# Antibody Fv variants against a DUF4440 domain-containing protein

Target sequence: MRRYARQAIFAILLPLSTVAAQQPLSPQLPSQSSHSSALDPLAVPSAVSPLAQPSASPGVLFLYDLEHRFAASVAAGGGKAFATWFADDAVALNNGRPAVLGRGNIAASATWDPHTYQLTWTPQGAQMLPSNDSGFTWGHYEGHSVDQHGQPVVTAGRYITLWKKTADGSWKVVLDASANEPPAAGDCCTLPKP

Starting Fv: VH: EVQLVQSGAEVKKPGSSVKVSCKASGGSIKHDDISWVRQAPGQGLEWMGVIFVTVGATNYAQKFQGRVTITADESTSTAYMELSSLRSEDTAVYYCARRHMYKFDGWSWGQGTLVTVSS VL: NFMLTQPHSVSESPGKTVTISCTRSSGSISDNPVQWYQQRPGSAPTTVIYEDDERSSGVPDRFSGSIDSSSNSASLTISGLKTEDEADYYCQSKDYDTMEDVFGGGTKLTVL

Predicted structure:
Amino acid sequence: MRRYARQAIFAILLPLSTVAAQQPLSPQLPSQSSHSSALDPLAVPSAVSPLAQPSASPGVLFLYDLEHRFAASVAAGGGKAFATWFADDAVALNNGRPAVLGRGNIAASATWDPHTYQLTWTPQGAQMLPSNDSGFTWGHYEGHSVDQHGQPVVTAGRYITLWKKTADGSWKVVLDASANEPPAAGDCCTLPKP
Amino acid sequence: EVQLVQSGAEVKKPGSSVKVSCKASGGSIKHDDISWVRQAPGQGLEWMGVIFVTVGATNYAQKFQGRVTITADESTSTAYMELSSLRSEDTAVYYCARRHMYKFDGWSWGQGTLVTVSS
Amino acid sequence: NFMLTQPHSVSESPGKTVTISCTRSSGSISDNPVQWYQQRPGSAPTTVIYEDDERSSGVPDRFSGSIDSSSNSASLTISGLKTEDEADYYCQSKDYDTMEDVFGGGTKLTVL
């Protein structure tokens, strides 16, 4: 396996063809900032990038790079690669399902074959926390497979992945969560397209 | 399966700008990052910058900060690098290199674009 | 940014094994994945090794990459040398403090 990038796995898998209706969402995250009036109407021609782009910082660029390495690992190794990125005490929260506690239990659920189930995701944002040893990525995920009749099955939603640098310098997922997306595109803000 | 095709060679005068294109065949670049690397005659490889196309974020080598701009057009699957205030030492072959988020097999490189800066 | 130092040239006979080193000047070589590129004369570079030791598709298994933390270096090893392996080889790694990619100075491999 790679340096401190063990075999990477993204958490959310709605592993198979039987993904049913979504359940009520988890409680919202507590962070509430009201310092968002920094936008100047005379700024860039579109509010698309600069405001929604904390990605200029080295920490955010690092999280995007880390996420690209994960995508390659999962594309090659599927569920087996997936579990290697979780911290021992990590938590996975799939919408409408019981919490999965610990890497061992996460590994037991992450068993897909990448040749028959294709999990992909598109980052839409990231923040590195001020300590530079933890941060999160979020975006859109899709799971692609076929049912027993050969028909395409697509599951999709939002994801958040909370990363933490461990004592040996490697970065591990400590929380992975999914949430529903509205049927229509776009939330209150302009997002990068997948 | 990945082919990157760059724009043709250019001859420029000092003080002008050049914009080199890099078109990916066989699919969208929206999930990729695209780096630009140059190589002066007889010299090694020098990284200039990158765009993470999905989010539009860029990062530039300090040496080129203020002179280089990297952009991407997802609708045409094309990345661009513009270098301004050209000097004779900017004479080089300019390469684009692609890292695909989901089909990563190392960087895929374009064929290179020779930019010659002479009076 | 840290620096990556490679020998200017190496040479070896067909059928033998050569190792090209890539030494990092500050910080640990183990902190950041190392890639290796091959560039034949007049051609664009191609990826040989990524993520320290993964071969790109189509690269023969006689090419291998490794990391030596004690010498703070990465190595590209080519066994069973062939004349077609004659090329320039570059190591590369990302500096996570600046998020810039750093290339080694390159090594000219001659197969005699």

The site on the DUF4440 domain-containing protein comprised a helical face, from Pro58 to Ala76, and a neighbouring strand, from Leu119 to Gly125. Binder residues carry the prefix H: (heavy chain) or L: (light chain), and target residues carry none. Numbering is sequential along each chain. All structures were computed, and every outcome is a prediction drawn from scoring a modelled interface, not a measurement.

In the starting model, H:Arg99 and L:Glu51 formed salt bridges with Asp65 and Arg69, respectively. H:Phe52 and L:Met99 covered the hydrophobic surface around Leu61, H:Met101 spanned helix and strand, and H:His31 and H:Tyr102 hydrogen-bonded to the strand. Each variant was compared with its parent, the best design at that point.

## H:valine 55 to leucine

Changing H:valine 55 to leucine left the prediction about level. Both side chains rested against Tyr64 from CDR-H2, and the extra carbon found no new partner. Valine was retained.

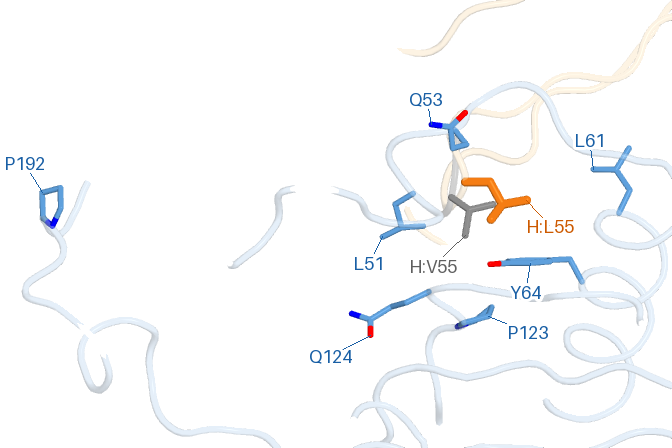
H:valine 55 to leucine near Tyr64, Pro123 and Gln124, with the old side chain gray, the new one orange and target residues blue. Throughout, dashed lines are the polar contacts of just the one model drawn; the text counts only contacts that most of the models share.

## L:serine 30 to threonine

The mutation of L:serine 30 to threonine was predicted to be harmless but offered no gain. This CDR-L1 serine had no stable target contact, and threonine only grazed Arg2 and Arg3 in a shifted pose. The parent was kept.

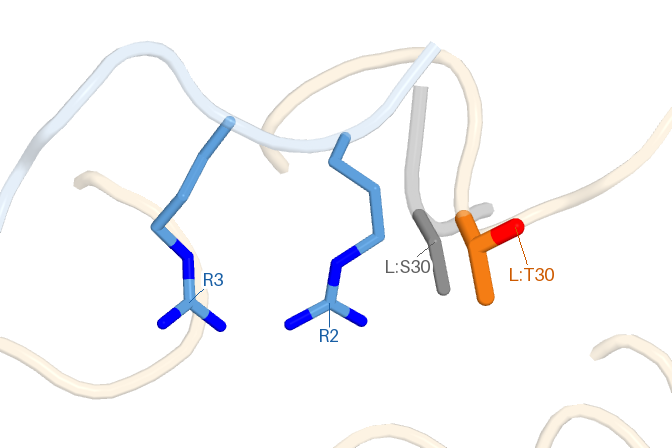
L:serine 30 to threonine, with Arg2 and Arg3.

## H:tyrosine 102 to histidine

With H:tyrosine 102 changed to histidine, the modelled interface improved, and this variant became the parent. The CDR-H3 tyrosine had lain against Ala71, Thr120 and Trp121, hydrogen-bonding to Thr122 and the strand backbone. Histidine merely brushed Ala75 and Thr120, but the binder moved and H:Phe104 reached Ser73 and Ala76. The local contacts did not explain the gain; the smaller ring may have allowed a better overall fit.

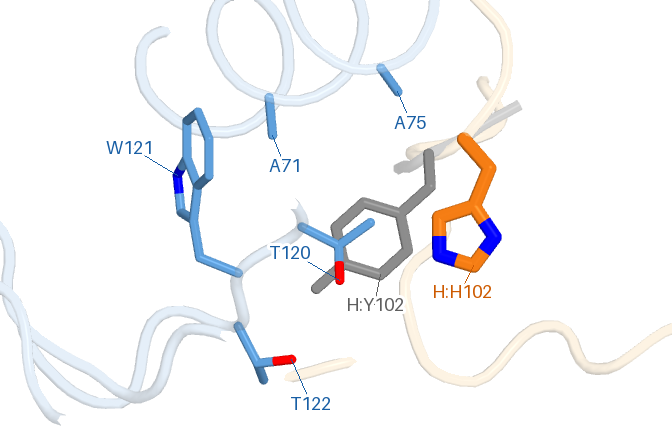
H:tyrosine 102 to histidine, with Ala71, Ala75, Thr120, Trp121 and Thr122.

## H:valine 55 to isoleucine

The variant taking H:valine 55 to isoleucine scored about the same as its parent and was set aside. Contact with Tyr64 persisted. H:Met101 gained Pro123 and H:His102 bonded to the Trp121 backbone, while H:Thr54 lost Thr122. Tyr64 appeared to accept valine, leucine and isoleucine alike.

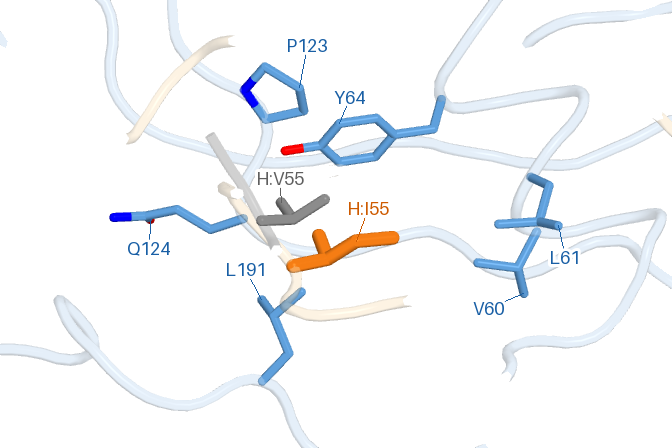
H:valine 55 to isoleucine, with Leu61, Tyr64, Pro123 and Gln124.

## L:methionine 99 to leucine

Mutating L:methionine 99 to leucine made no clear difference to the score. In CDR-L3, leucine preserved the contacts with Pro58, Leu61 and Phe62 but no longer reached Asp65, suggesting that hydrophobic coverage was this position's main contribution. Methionine stayed.

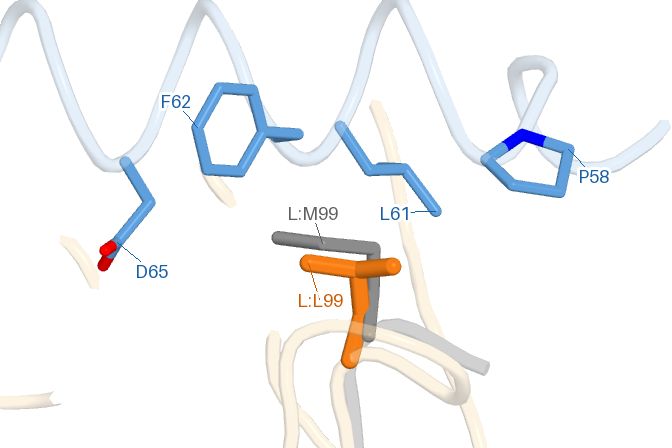
L:methionine 99 to leucine, with Pro58, Leu61, Phe62 and Asp65.

## L:glutamate 51 to tyrosine

The change of L:glutamate 51 to tyrosine was neutral in the prediction and was not carried forward. The CDR-L2 salt bridge to Arg69 gave way to ring packing against the same residue, and the pose changed. Aromatic rings can pair favourably with arginine, which may have offset the lost charge pair.

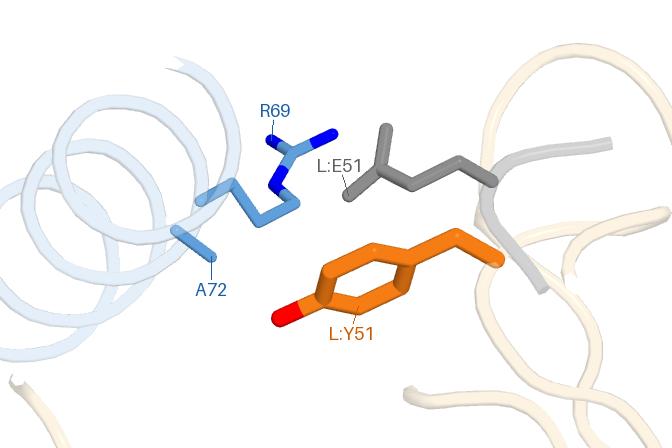
L:glutamate 51 to tyrosine, with Arg69 and Ala72.

## L:asparagine 32 to tryptophan

Changing L:asparagine 32 to tryptophan was predicted to be harmful, so asparagine remained. It had made no lasting contact from CDR-L1, whereas the indole met Phe62 and Asp65. However, L:Lys94 lost Asp65 and H:Phe104 lost Ala76, so the bulky ring may have displaced more useful interactions than it supplied.

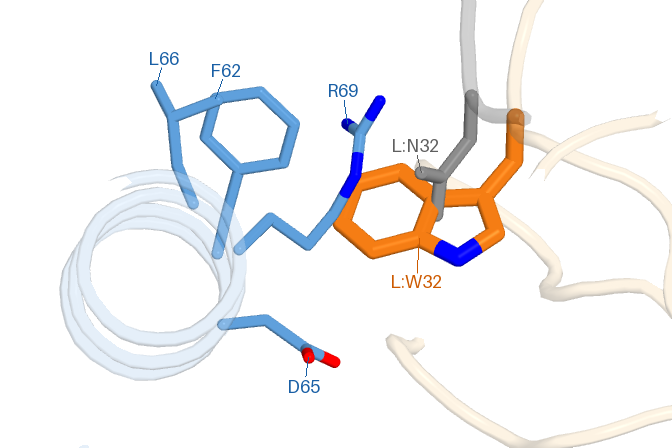
L:asparagine 32 to tryptophan, with Phe62, Asp65, Leu66 and Arg69.

## H:histidine 31 to asparagine and L:asparagine 32 to tyrosine

Together, H:histidine 31 to asparagine and L:asparagine 32 to tyrosine came out even with the parent by the score. H:Asn31 kept the hydrogen bond to Thr122 without histidine's packing. The previously unengaged light-chain position now bonded to Asp65 and leaned on Arg69, while H:Phe104 left Ser73 and Ala76. Gains and losses may have cancelled, and neither mutation was kept.

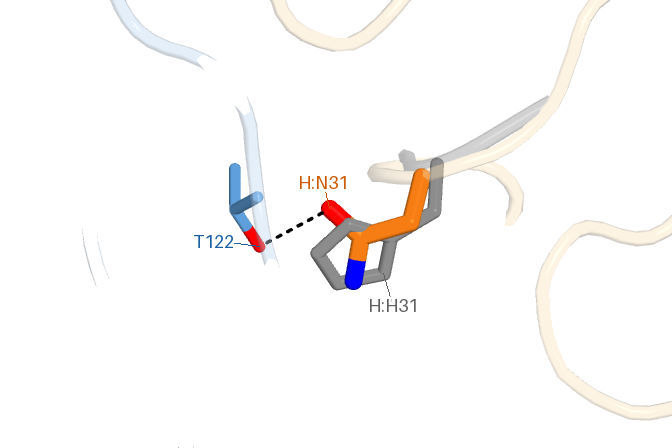
H:histidine 31 to asparagine, with Thr122.

## H:arginine 99 to tryptophan and L:aspartate 31 to glutamate

The variant combining H:arginine 99 to tryptophan with L:aspartate 31 to glutamate was inferior by the score and was dropped. Tryptophan maintained contact with His68 and added Ala72, but could not replace the salt bridge to Asp65. The light-chain residue traded a marginal contact with Gly169 for one with Arg2. In the altered pose, L:Asp53 paired with Arg6, and H:Phe104 lost Ser73 and Ala76. Losing the charge partner of Asp65 was a plausible cause, although it was not isolated.

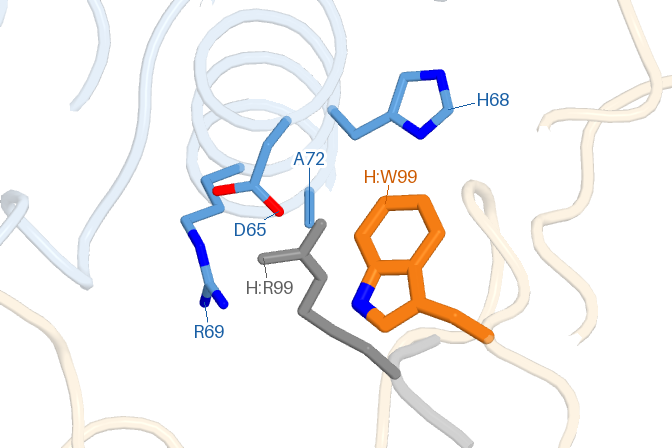
H:arginine 99 to tryptophan, with Asp65, His68, Arg69 and Ala72.

## H:histidine 31 to glutamine and H:phenylalanine 104 to alanine

The pairing of H:histidine 31 to glutamine and H:phenylalanine 104 to alanine came out ahead in the prediction, and both entered the parent. Glutamine preserved the CDR-H1 hydrogen bond to Thr122, though not the ring's packing. Alanine still touched Ala72 but gave up Ser73 and Ala76. Meanwhile, H:Met101 gained Glu67 and Pro123, and H:His102 bonded to the Trp121 backbone. CDR-H3 may have settled more closely between helix and strand, but neither mutation could be credited alone.

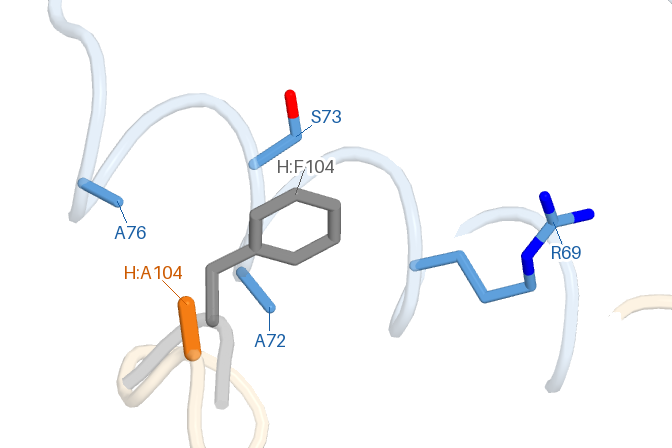
H:phenylalanine 104 to alanine, with Arg69, Ala72, Ser73 and Ala76.

## H:histidine 102 to tyrosine

When H:histidine 102 was returned to tyrosine, the modelled interface deteriorated. In this parent, histidine sat against Ala71, Thr120 and Trp121 and bonded to the Trp121 backbone; tyrosine held only Thr120. Histidine was retained, having been favoured in both backgrounds, perhaps because its compact ring fitted this junction more easily.

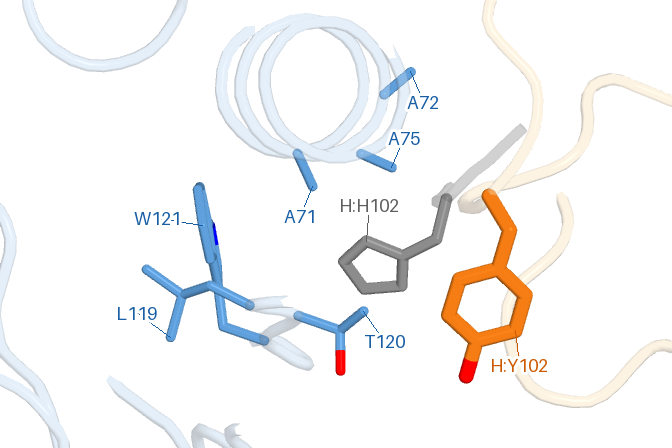
H:histidine 102 to tyrosine, with Ala71, Ala75, Thr120 and Trp121.

## H:threonine 54 to serine

Trimming H:threonine 54 to serine was predicted to be helpful, giving a new parent. Threonine had rested on Thr122 and Pro123, whereas serine hydrogen-bonded to the Pro123 backbone. Nearby, H:Lys30 reached Thr122, and H:Gln31 gained hydrogen bonds to the Trp121 backbone and, through its own backbone, to His68. The close approach of like charges between H:Asp33 and Asp65 also disappeared. Removing a methyl group from CDR-H2 apparently let CDR-H1 seat better as well.

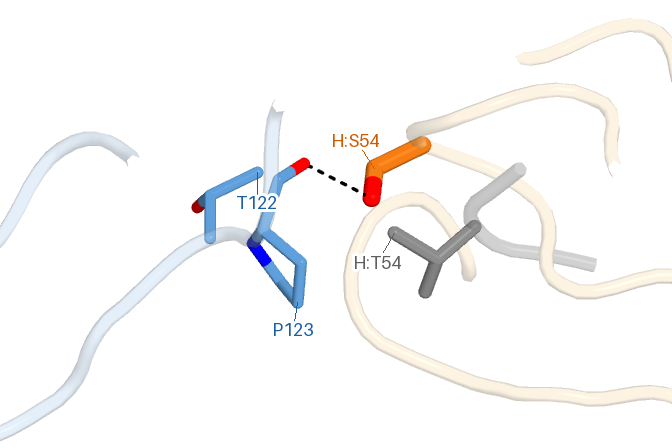
H:threonine 54 to serine, with Thr122 and Pro123.

## H:aspartate 33 to glutamine

Converting H:aspartate 33 to glutamine left the score essentially unchanged, and aspartate stayed. Glutamine kept the hydrogen bond and packing with His68 and added a bond to Asp65. His68 gained backbone bonds from H:Arg99 and H:His100 but lost its contacts with H:Gln31 and H:Phe52. With the like-charge contact already relieved, removing the acid may have had little to offer.

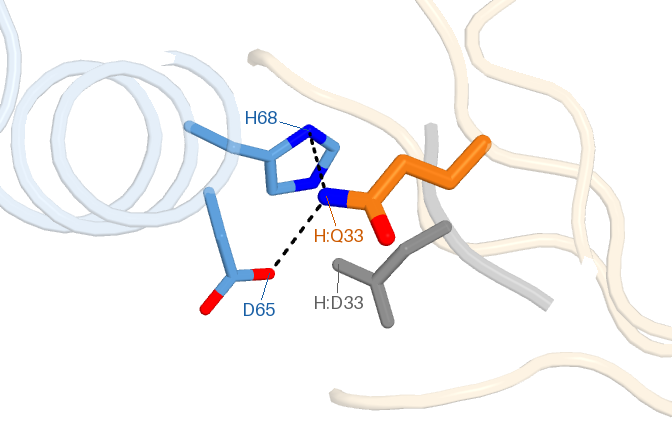
H:aspartate 33 to glutamine, with Asp65 and His68.

## L:tyrosine 96 to isoleucine

The mutation of L:tyrosine 96 to isoleucine came out neither ahead nor behind in the prediction and was not adopted. Either CDR-L3 side chain lay against Phe62, which suggested that hydrophobic surface sufficed there without an aromatic ring.

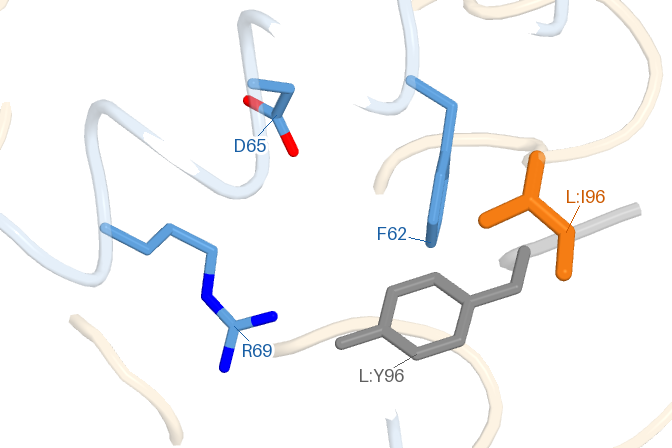
L:tyrosine 96 to isoleucine, with Phe62, Asp65 and Arg69.

## H:serine 54 to valine

Changing H:serine 54 to valine put the variant behind in the prediction, so serine was kept. Valine touched Thr122 and Pro123, as threonine had, without serine's bond to the backbone. The binder shifted, and the recently gained contacts of H:Lys30 and H:Gln31 vanished; new CDR-H3 bonds to His68 did not compensate. Because threonine also has a hydroxyl, serine's advantage probably depended on its small, unbranched shape.

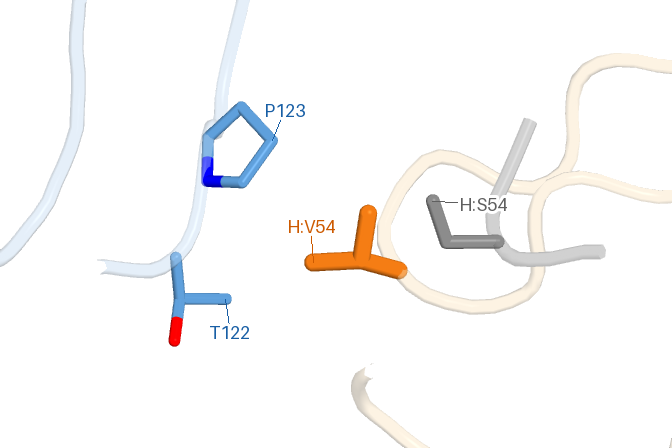
H:serine 54 to valine, with Thr122 and Pro123.

## H:asparagine 59 to alanine and H:alanine 104 to tyrosine

Combining H:asparagine 59 to alanine with H:alanine 104 to tyrosine gave a variant inferior by the score, and neither was retained. H:Ala59 still contacted Leu61. H:Tyr104 extended beyond Ala72 to Ser73 and Ala76, as phenylalanine had, while the H:Gln31 backbone lost its bond to His68. A large ring may have hindered seating, although the accompanying mutation could have contributed.

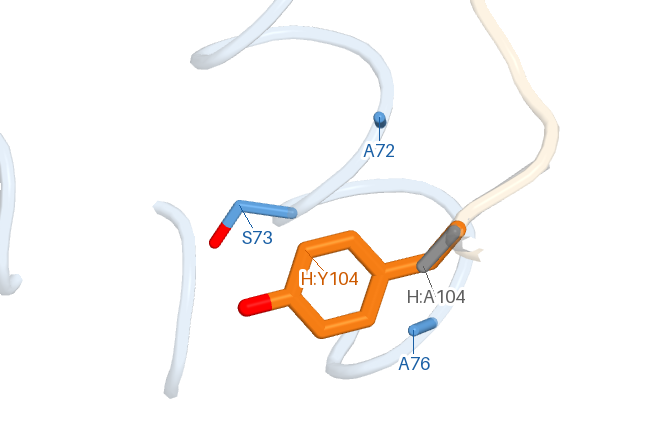
H:alanine 104 to tyrosine, with Ala72, Ser73 and Ala76.

## The final design and the target's preferences

The best design carried H:histidine 31 to glutamine, H:threonine 54 to serine, H:tyrosine 102 to histidine and H:phenylalanine 104 to alanine, with the light chain unchanged. It came out far ahead of the start in the prediction, and its interface was modelled with confidence.

Final Fv: VH: EVQLVQSGAEVKKPGSSVKVSCKASGGSIKQDDISWVRQAPGQGLEWMGVIFVSVGATNYAQKFQGRVTITADESTSTAYMELSSLRSEDTAVYYCARRHMHKADGWSWGQGTLVTVSS VL: NFMLTQPHSVSESPGKTVTISCTRSSGSISDNPVQWYQQRPGSAPTTVIYEDDERSSGVPDRFSGSIDSSSNSASLTISGLKTEDEADYYCQSKDYDTMEDVFGGGTKLTVL

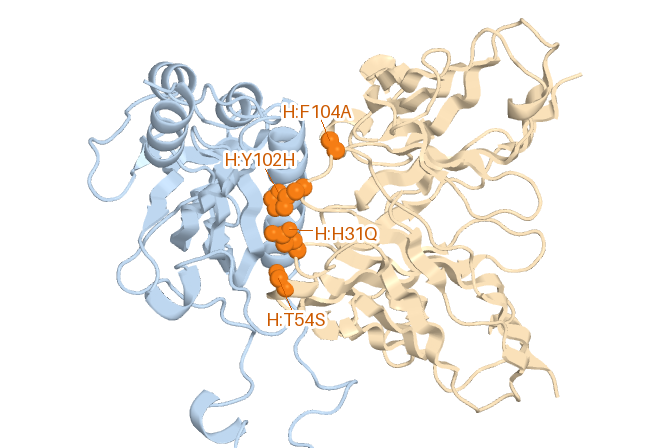
The whole final complex, with the target pale blue, the binder pale orange and side chains differing from the start as orange spheres.

Along the target strand, the predictions favoured polar side chains able to hydrogen-bond to the backbone: small, unbranched H:Ser54 at Pro123 and compact H:His102 at Trp121. H:Gln31 on the strand and small H:Ala104 against Ala72 were supported only as a pair.

On the helix, the favoured design kept positively charged H:Arg99 opposite Asp65. H:Phe52 and H:Met101 supplied broad hydrophobic contact, although neither was varied. The predictions tolerated alternative hydrophobic residues at H:Val55, L:Tyr96 and L:Met99, and either an acid or an aromatic ring at L:Glu51, facing Arg69.

The predictions disfavoured beta-branched residues in place of H:Ser54, tyrosine in place of H:His102 and tryptophan in place of L:Asn32. Less certainly, they argued against large rings replacing H:Arg99 or H:Ala104. Overall, they favoured side chains that appeared to let neighbouring loops settle onto the site over bulkier ones that added contacts of their own.